A patch of exposed hydrophobic side chains bordered by carboxylates poses a double problem for a binder, which has to cover the nonpolar surface without stranding the nearby charges away from water. The target here, a cysteine desulfurase, presented such a site, largely on helices, to a minibinder of 64 residues. All structures and outcomes below were computed, so each verdict reflects a prediction and not an assay.

Target sequence: MEIYLDNAATTPLSDPMKKYLTSILDLWGNPSSLYAKGTESKRIISDARRSVARFIHAVPDHIYFTPSGSACNTWAVRGYDKAHRHTVLYSPIAHKSILQCAEDCQYPHPLKTDCHGFIDLHDLEQRLASCHLPPFVIIDYANSEMGTIQDVERIIALTHSCHGIVYLDCTGSIPSIPIDVQKLNVDMAGFSAHKLGGLKGCGILYKKSFITLPPFIYGSQEQGLVGGTENILGIASAGKAVEAYDYSSIRPCGRDYVYNNIMKHIPDSYLIGAPVETGKRLPHNLYICFRGVDGESLMILLDMYGIQVSTGSACNGRSLSPSPALSAIGINRKDIHSCIRFSFSGRETIKELDYVCATLKQCVADLRGLHVP

Starting binder: DDDDDDDDDEFRERLRRFLQRYFLVYLILIARAARDGDEEENREPMRRFFRRFFRDLFRLFADR

Each round applied mutations to the incumbent, the best design so far. Mutated positions always belong to the binder.

Round 1 changed Y to M at position 22 in the first helix and P to Y at position 45 in the second. Y22 had rested against target I300, and P45 against target M304 and Y305. Per the model, the pair probably left recognition of the target intact, and the starting design stayed. Both replacements kept the same partners, suggesting that these nonpolar contacts tolerated different shapes.

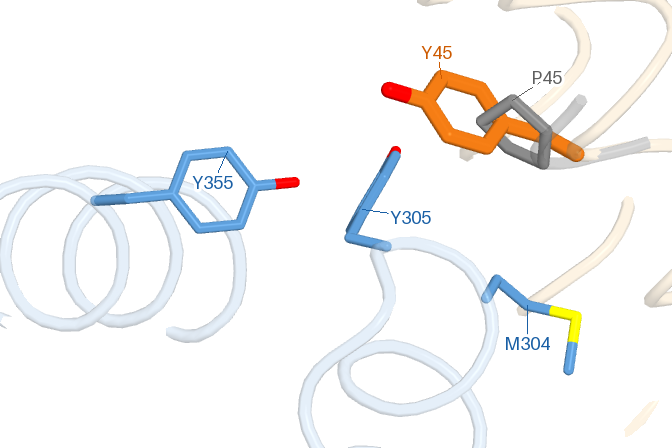
P to Y at position 45, with the old side chain gray, the new one orange, and target M304, Y305 and Y355 blue. In every panel, a dashed line is a polar contact in that particular model; the discussion ignores those that don't recur across predictions.

Round 2 introduced R to H at position 14 and R to Y at position 32, both in the first helix. R14 had touched target R318 and L320, while R32 had a hydrogen bond to target Y305, a contact with Q362 and a salt bridge to D366. With these mutations, the predicted verdict for binding was impairment, and they were dropped. H14 kept the same neighbours, and Y32 lay against Y305 and hydrogen-bonded to Q362 and D366. Losing positive charge near an acidic surface may have hurt, though neither mutation was tested alone.

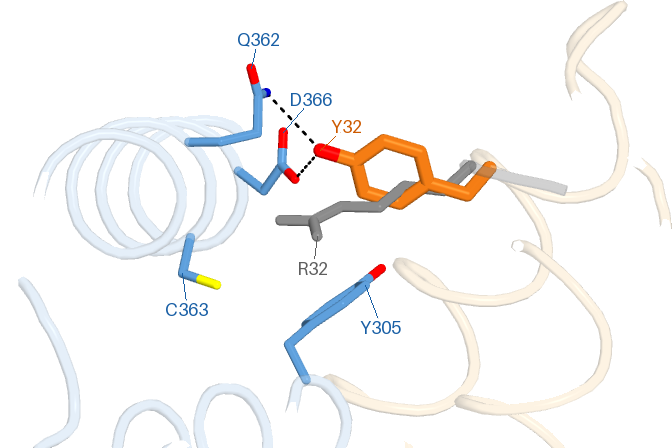
R to Y at position 32, beside target Y305, Q362 and D366.

Round 3 combined E to R at position 13 with F to L at position 49. E13 had grazed target L320, and F49, in the second helix, had covered target M304. The variant's predicted affinity was similar to that of the incumbent, which stayed. R13 remained peripheral and L49 still met M304, so an aromatic ring seemed dispensable there. Elsewhere, binder R48 gained a salt bridge to target D303, while binder R14 sat near the like charge of target R318.

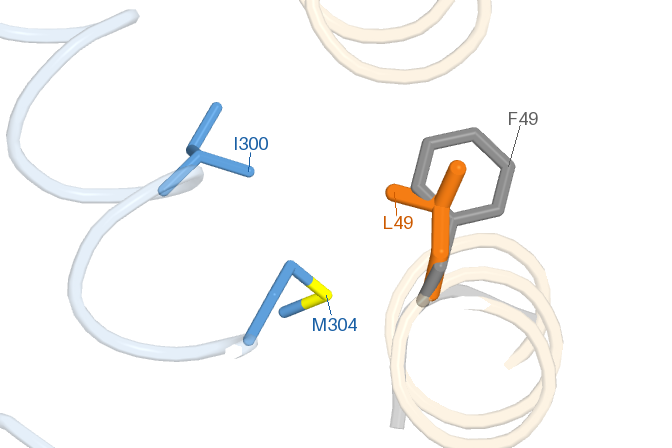
F to L at position 49, beside target I300 and M304.

Round 4 made R to Q at position 21 and P to L at position 45. R21, in the first helix, had formed a salt bridge with target D294 and touched E296, while P45 had met target M304 and Y305. Relative to the incumbent, this made a better predicted binder, and both mutations were carried forward. Q21 kept the E296 contact without the salt bridge, and L45 kept proline's partners. Target D303 gained a salt bridge from binder R48 and packing from binder R52. Leucine may have suited the helix and the nonpolar patch better than proline, but tyrosine there had brought no evident gain, and Q21 could equally have been responsible.

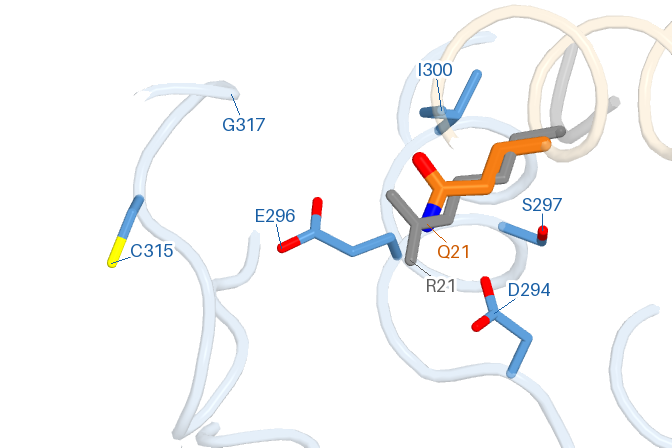
R to Q at position 21, near target D294, E296, S297 and I300.

Round 5 changed R to L at position 17 and L to A at position 24, along the first helix. R17 had only brushed target L320, whereas L24 had leaned on target L370 and V372. Per the model, the pair probably enhanced recognition, and this variant became the incumbent. L17 remained marginal, A24 lightly touched target S297, L367 and L370, and binder L27 now settled against L370. The smaller alanine may have let the helix seat more comfortably, although removing the charge at position 17 could also have contributed.

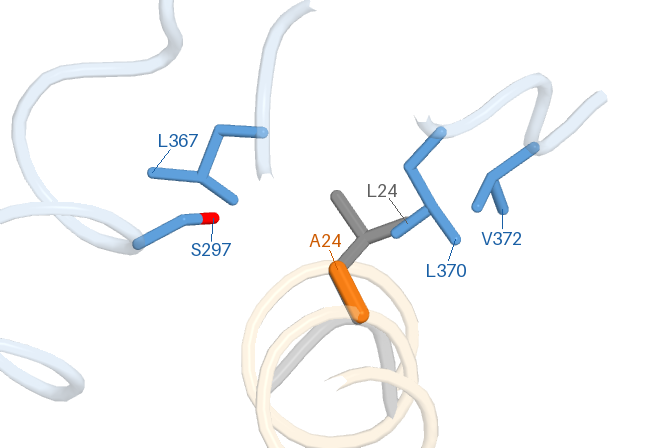
L to A at position 24, among target S297, L367, L370 and V372.

Round 6 introduced F to L at position 18 and D to S at position 36, first-helix sites with no lasting target contact. The computed verdict for binding was no change, and the incumbent stood. Binder L29 picked up target M304, but neither new residue engaged the target, which probably explained the tolerance.

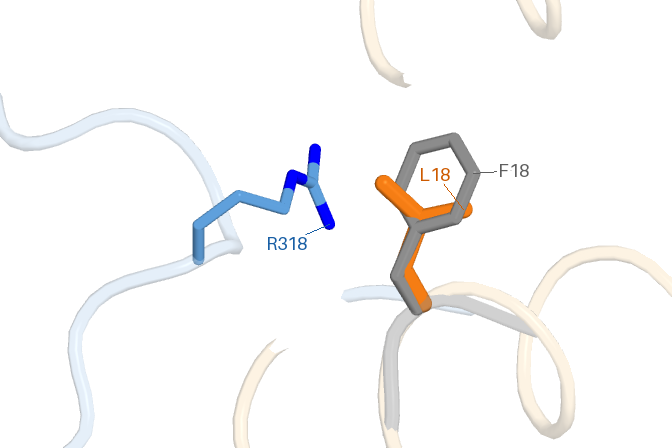
F to L at position 18, with target R318.

Round 7 paired Q to E at position 20 with R to Y at position 52. Q20 had no regular partner, but R52, in the second helix, had lain across target I300, D303 and M304, forming a salt bridge with D303. Predicted affinity was lower than the incumbent's, and the variant was discarded. E20 stayed out of contact, while Y52 touched D303 and M304 but missed I300. Binder R48 also lost its bridge to D303, so leaving that carboxylate without a countercharge was a plausible cause.

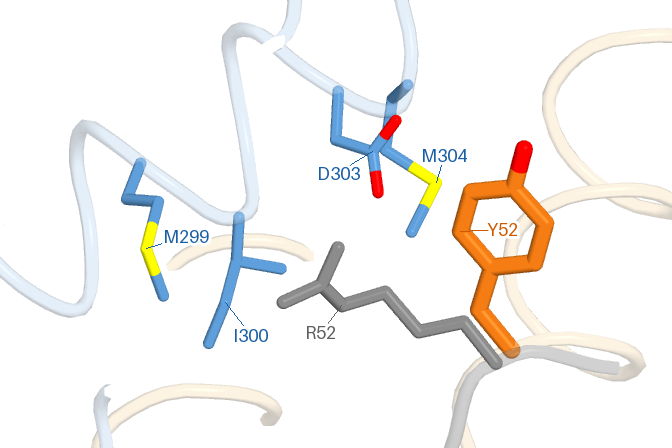
R to Y at position 52, beside target I300, D303 and M304.

Round 8 made F to L at position 18 and F to Y at position 23. Neither phenylalanine had consistently reached the target. The result was an equivalent binder in the prediction, so the incumbent remained. L18 again found no partner, and Y23 touched target V372, a contact perhaps too peripheral to matter.

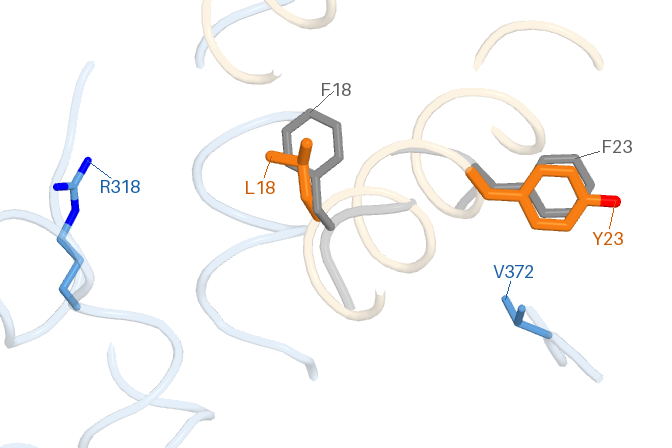
F to Y at position 23 and F to L at position 18, with target R318 and V372.

Round 9 changed R to E at position 14 and R to L at position 48. R14 had skimmed target R318. R48, in the second helix, had formed salt bridges with target E2 and D303, hydrogen-bonded to the D303 backbone and rested on M304. Per the model, the mutations probably impaired recognition, and they were not kept. E14 met R318 and hydrogen-bonded to the backbone of target S319, and binder L60 also reached R318, but L48 merely brushed M304. The loss of arginine's polar network, which leucine cannot supply, likely outweighed those additions.

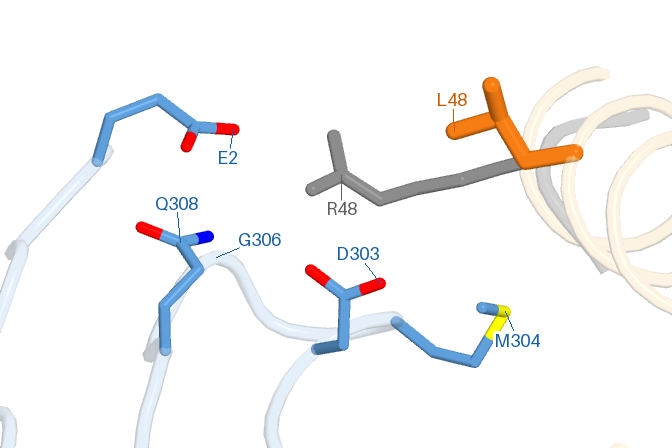
R to L at position 48, near target E2, D303 and M304.

Round 10 introduced L to Y at position 27 and I to F at position 28, in the first helix. L27 had touched target L370, and I28 had nestled among target L301, D366, L367 and L370. With both rings in place, the predicted verdict for binding was severe impairment, and the incumbent stayed. Y27 still met L370, but F28 retained only L301 and D366. The rigid ring probably fitted poorly where isoleucine had sat, though added bulk at position 27 may have shared the blame.

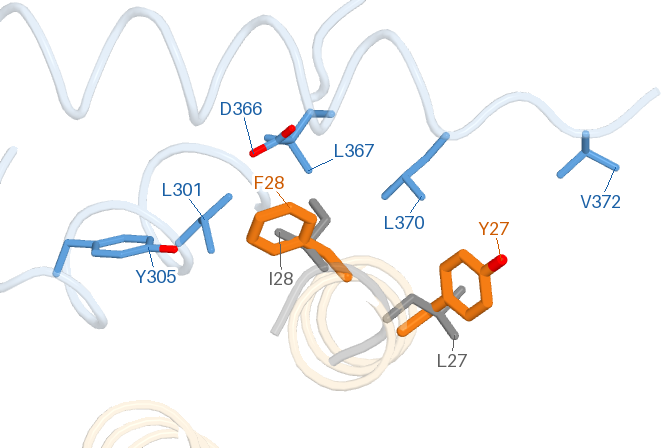
I to F at position 28 and L to Y at position 27, against target L301, D366, L367 and L370.

Round 11 combined N to S at position 42 with F to R at position 58, second-helix sites lacking a stable target partner. Modelled affinity was similar to the incumbent's, and neither mutation was retained. Binder L29 gained a contact with target Y305, but both new side chains stayed off the interface, presumably why they mattered little.

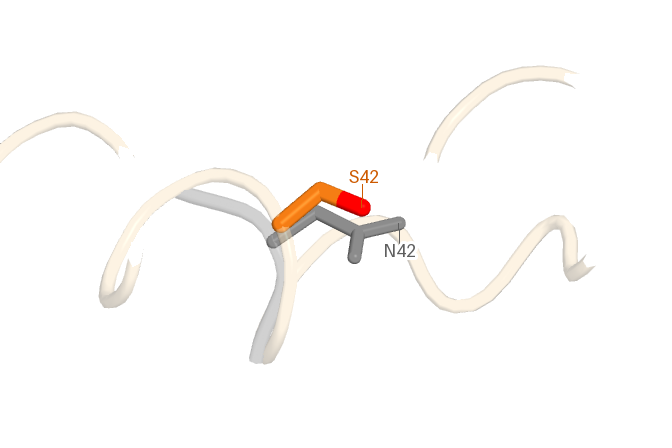
N to S at position 42, with no target residue near enough to be drawn.

Round 12 made R to K at position 14 and F to L at position 49. R14 had scarcely reached target R318, and F49 had sat on target M304. Relative to the incumbent, which was kept, the variant was predicted to bind about equally well. K14 touched target L320 and L49 maintained the M304 contact, so preserving charge at one site and hydrophobicity at the other apparently sufficed.

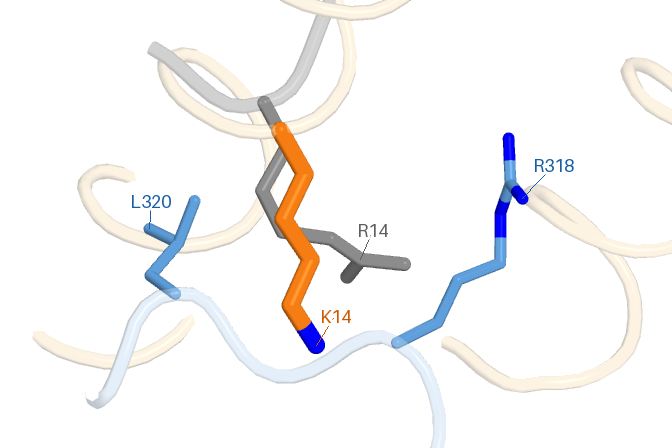
R to K at position 14, beside target R318 and L320.

Round 13 changed R to F at position 48 and F to M at position 49. Both old residues had contacted target M304, and R48 had also bridged target E2 and D303. Per the model, the pair probably impaired recognition greatly, and it was rejected. The binder could not be placed reliably, so no new contacts were available to explain the result. Loss of the arginine's salt bridges was a reasonable suspect, given round 9.

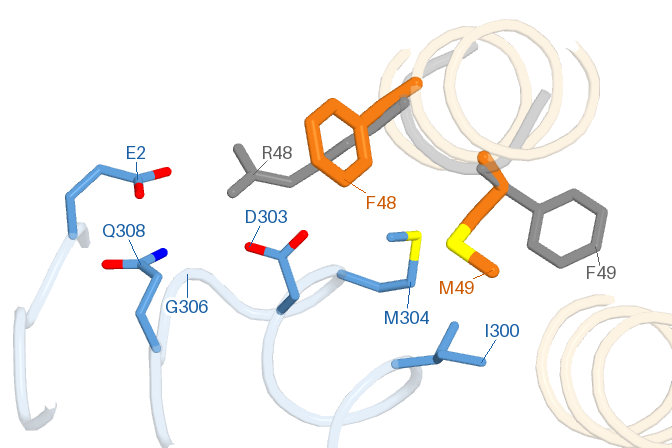
R to F at position 48 and F to M at position 49, overlaid on the incumbent's pose near target E2, D303 and M304.

Round 14 introduced R to L at both positions 32 and 48. R32 had lain against target Y305 and hydrogen-bonded to it, while R48 had engaged target E2, D303 and M304. The computed verdict for binding was a large impairment, and the incumbent stood. L32 and L48 only grazed Y305 and M304, respectively, and binder L45 lost its contact with Y305. Leucine seemingly lacked both the reach and the polar tip that these sites used.

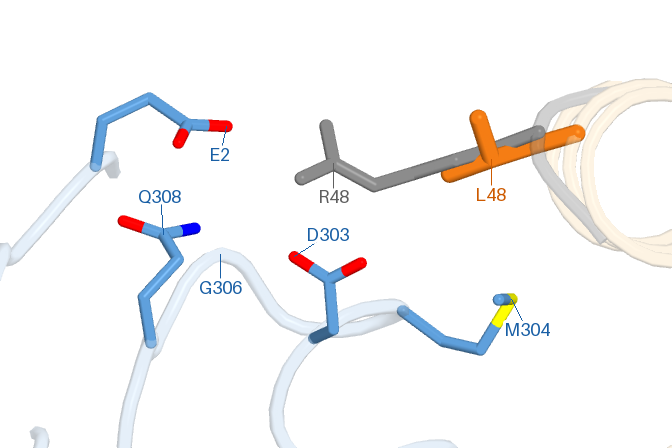
R to L at position 48, with target E2, D303, M304 and Q308.

The best design overall was the one from round 5, which was predicted to bind far better than the start. It carried R to L at position 17, R to Q at position 21, L to A at position 24 and P to L at position 45.

Final binder: DDDDDDDDDEFRERLRLFLQQYFAVYLILIARAARDGDEEENRELMRRFFRRFFRDLFRLFADR

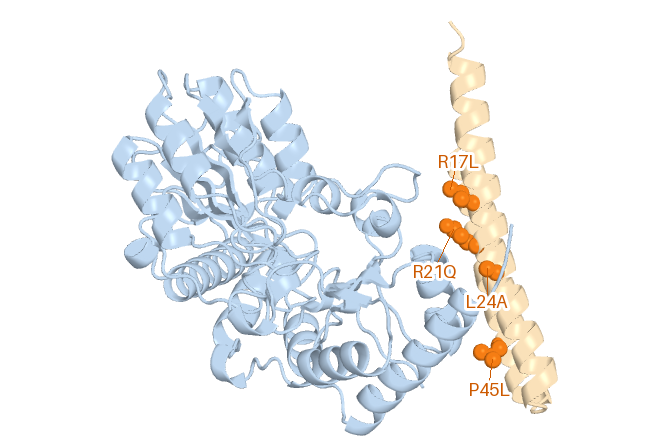
The final complex, with the target pale blue, the binder pale orange and side chains that differ from the start as orange spheres.

The predictions favored a snug nonpolar core. On the binder's first helix, Y22 and V25 covered target I300, V25 and I28 met L301, and L27 and I28 met L370. On the second, L45 and F49 covered target M304. Methionine at position 22 and leucine at 49 appeared acceptable too. The gains came from Q21, which hydrogen-bonded to target D294 in the final model, together with L45, and from a small A24 together with L17, with no single mutation isolated.

Around that core, the predictions favored long, positively charged side chains: binder R48 for target E2 and D303, R52 for D303, and R32 for Y305. Every variant that replaced one of these arginines with an aliphatic or aromatic residue fared worse, as did the one with rings at both 27 and 28, making those the changes to avoid. Mutations at outlying binder positions 18, 23, 36, 42 and 58 made little predicted difference.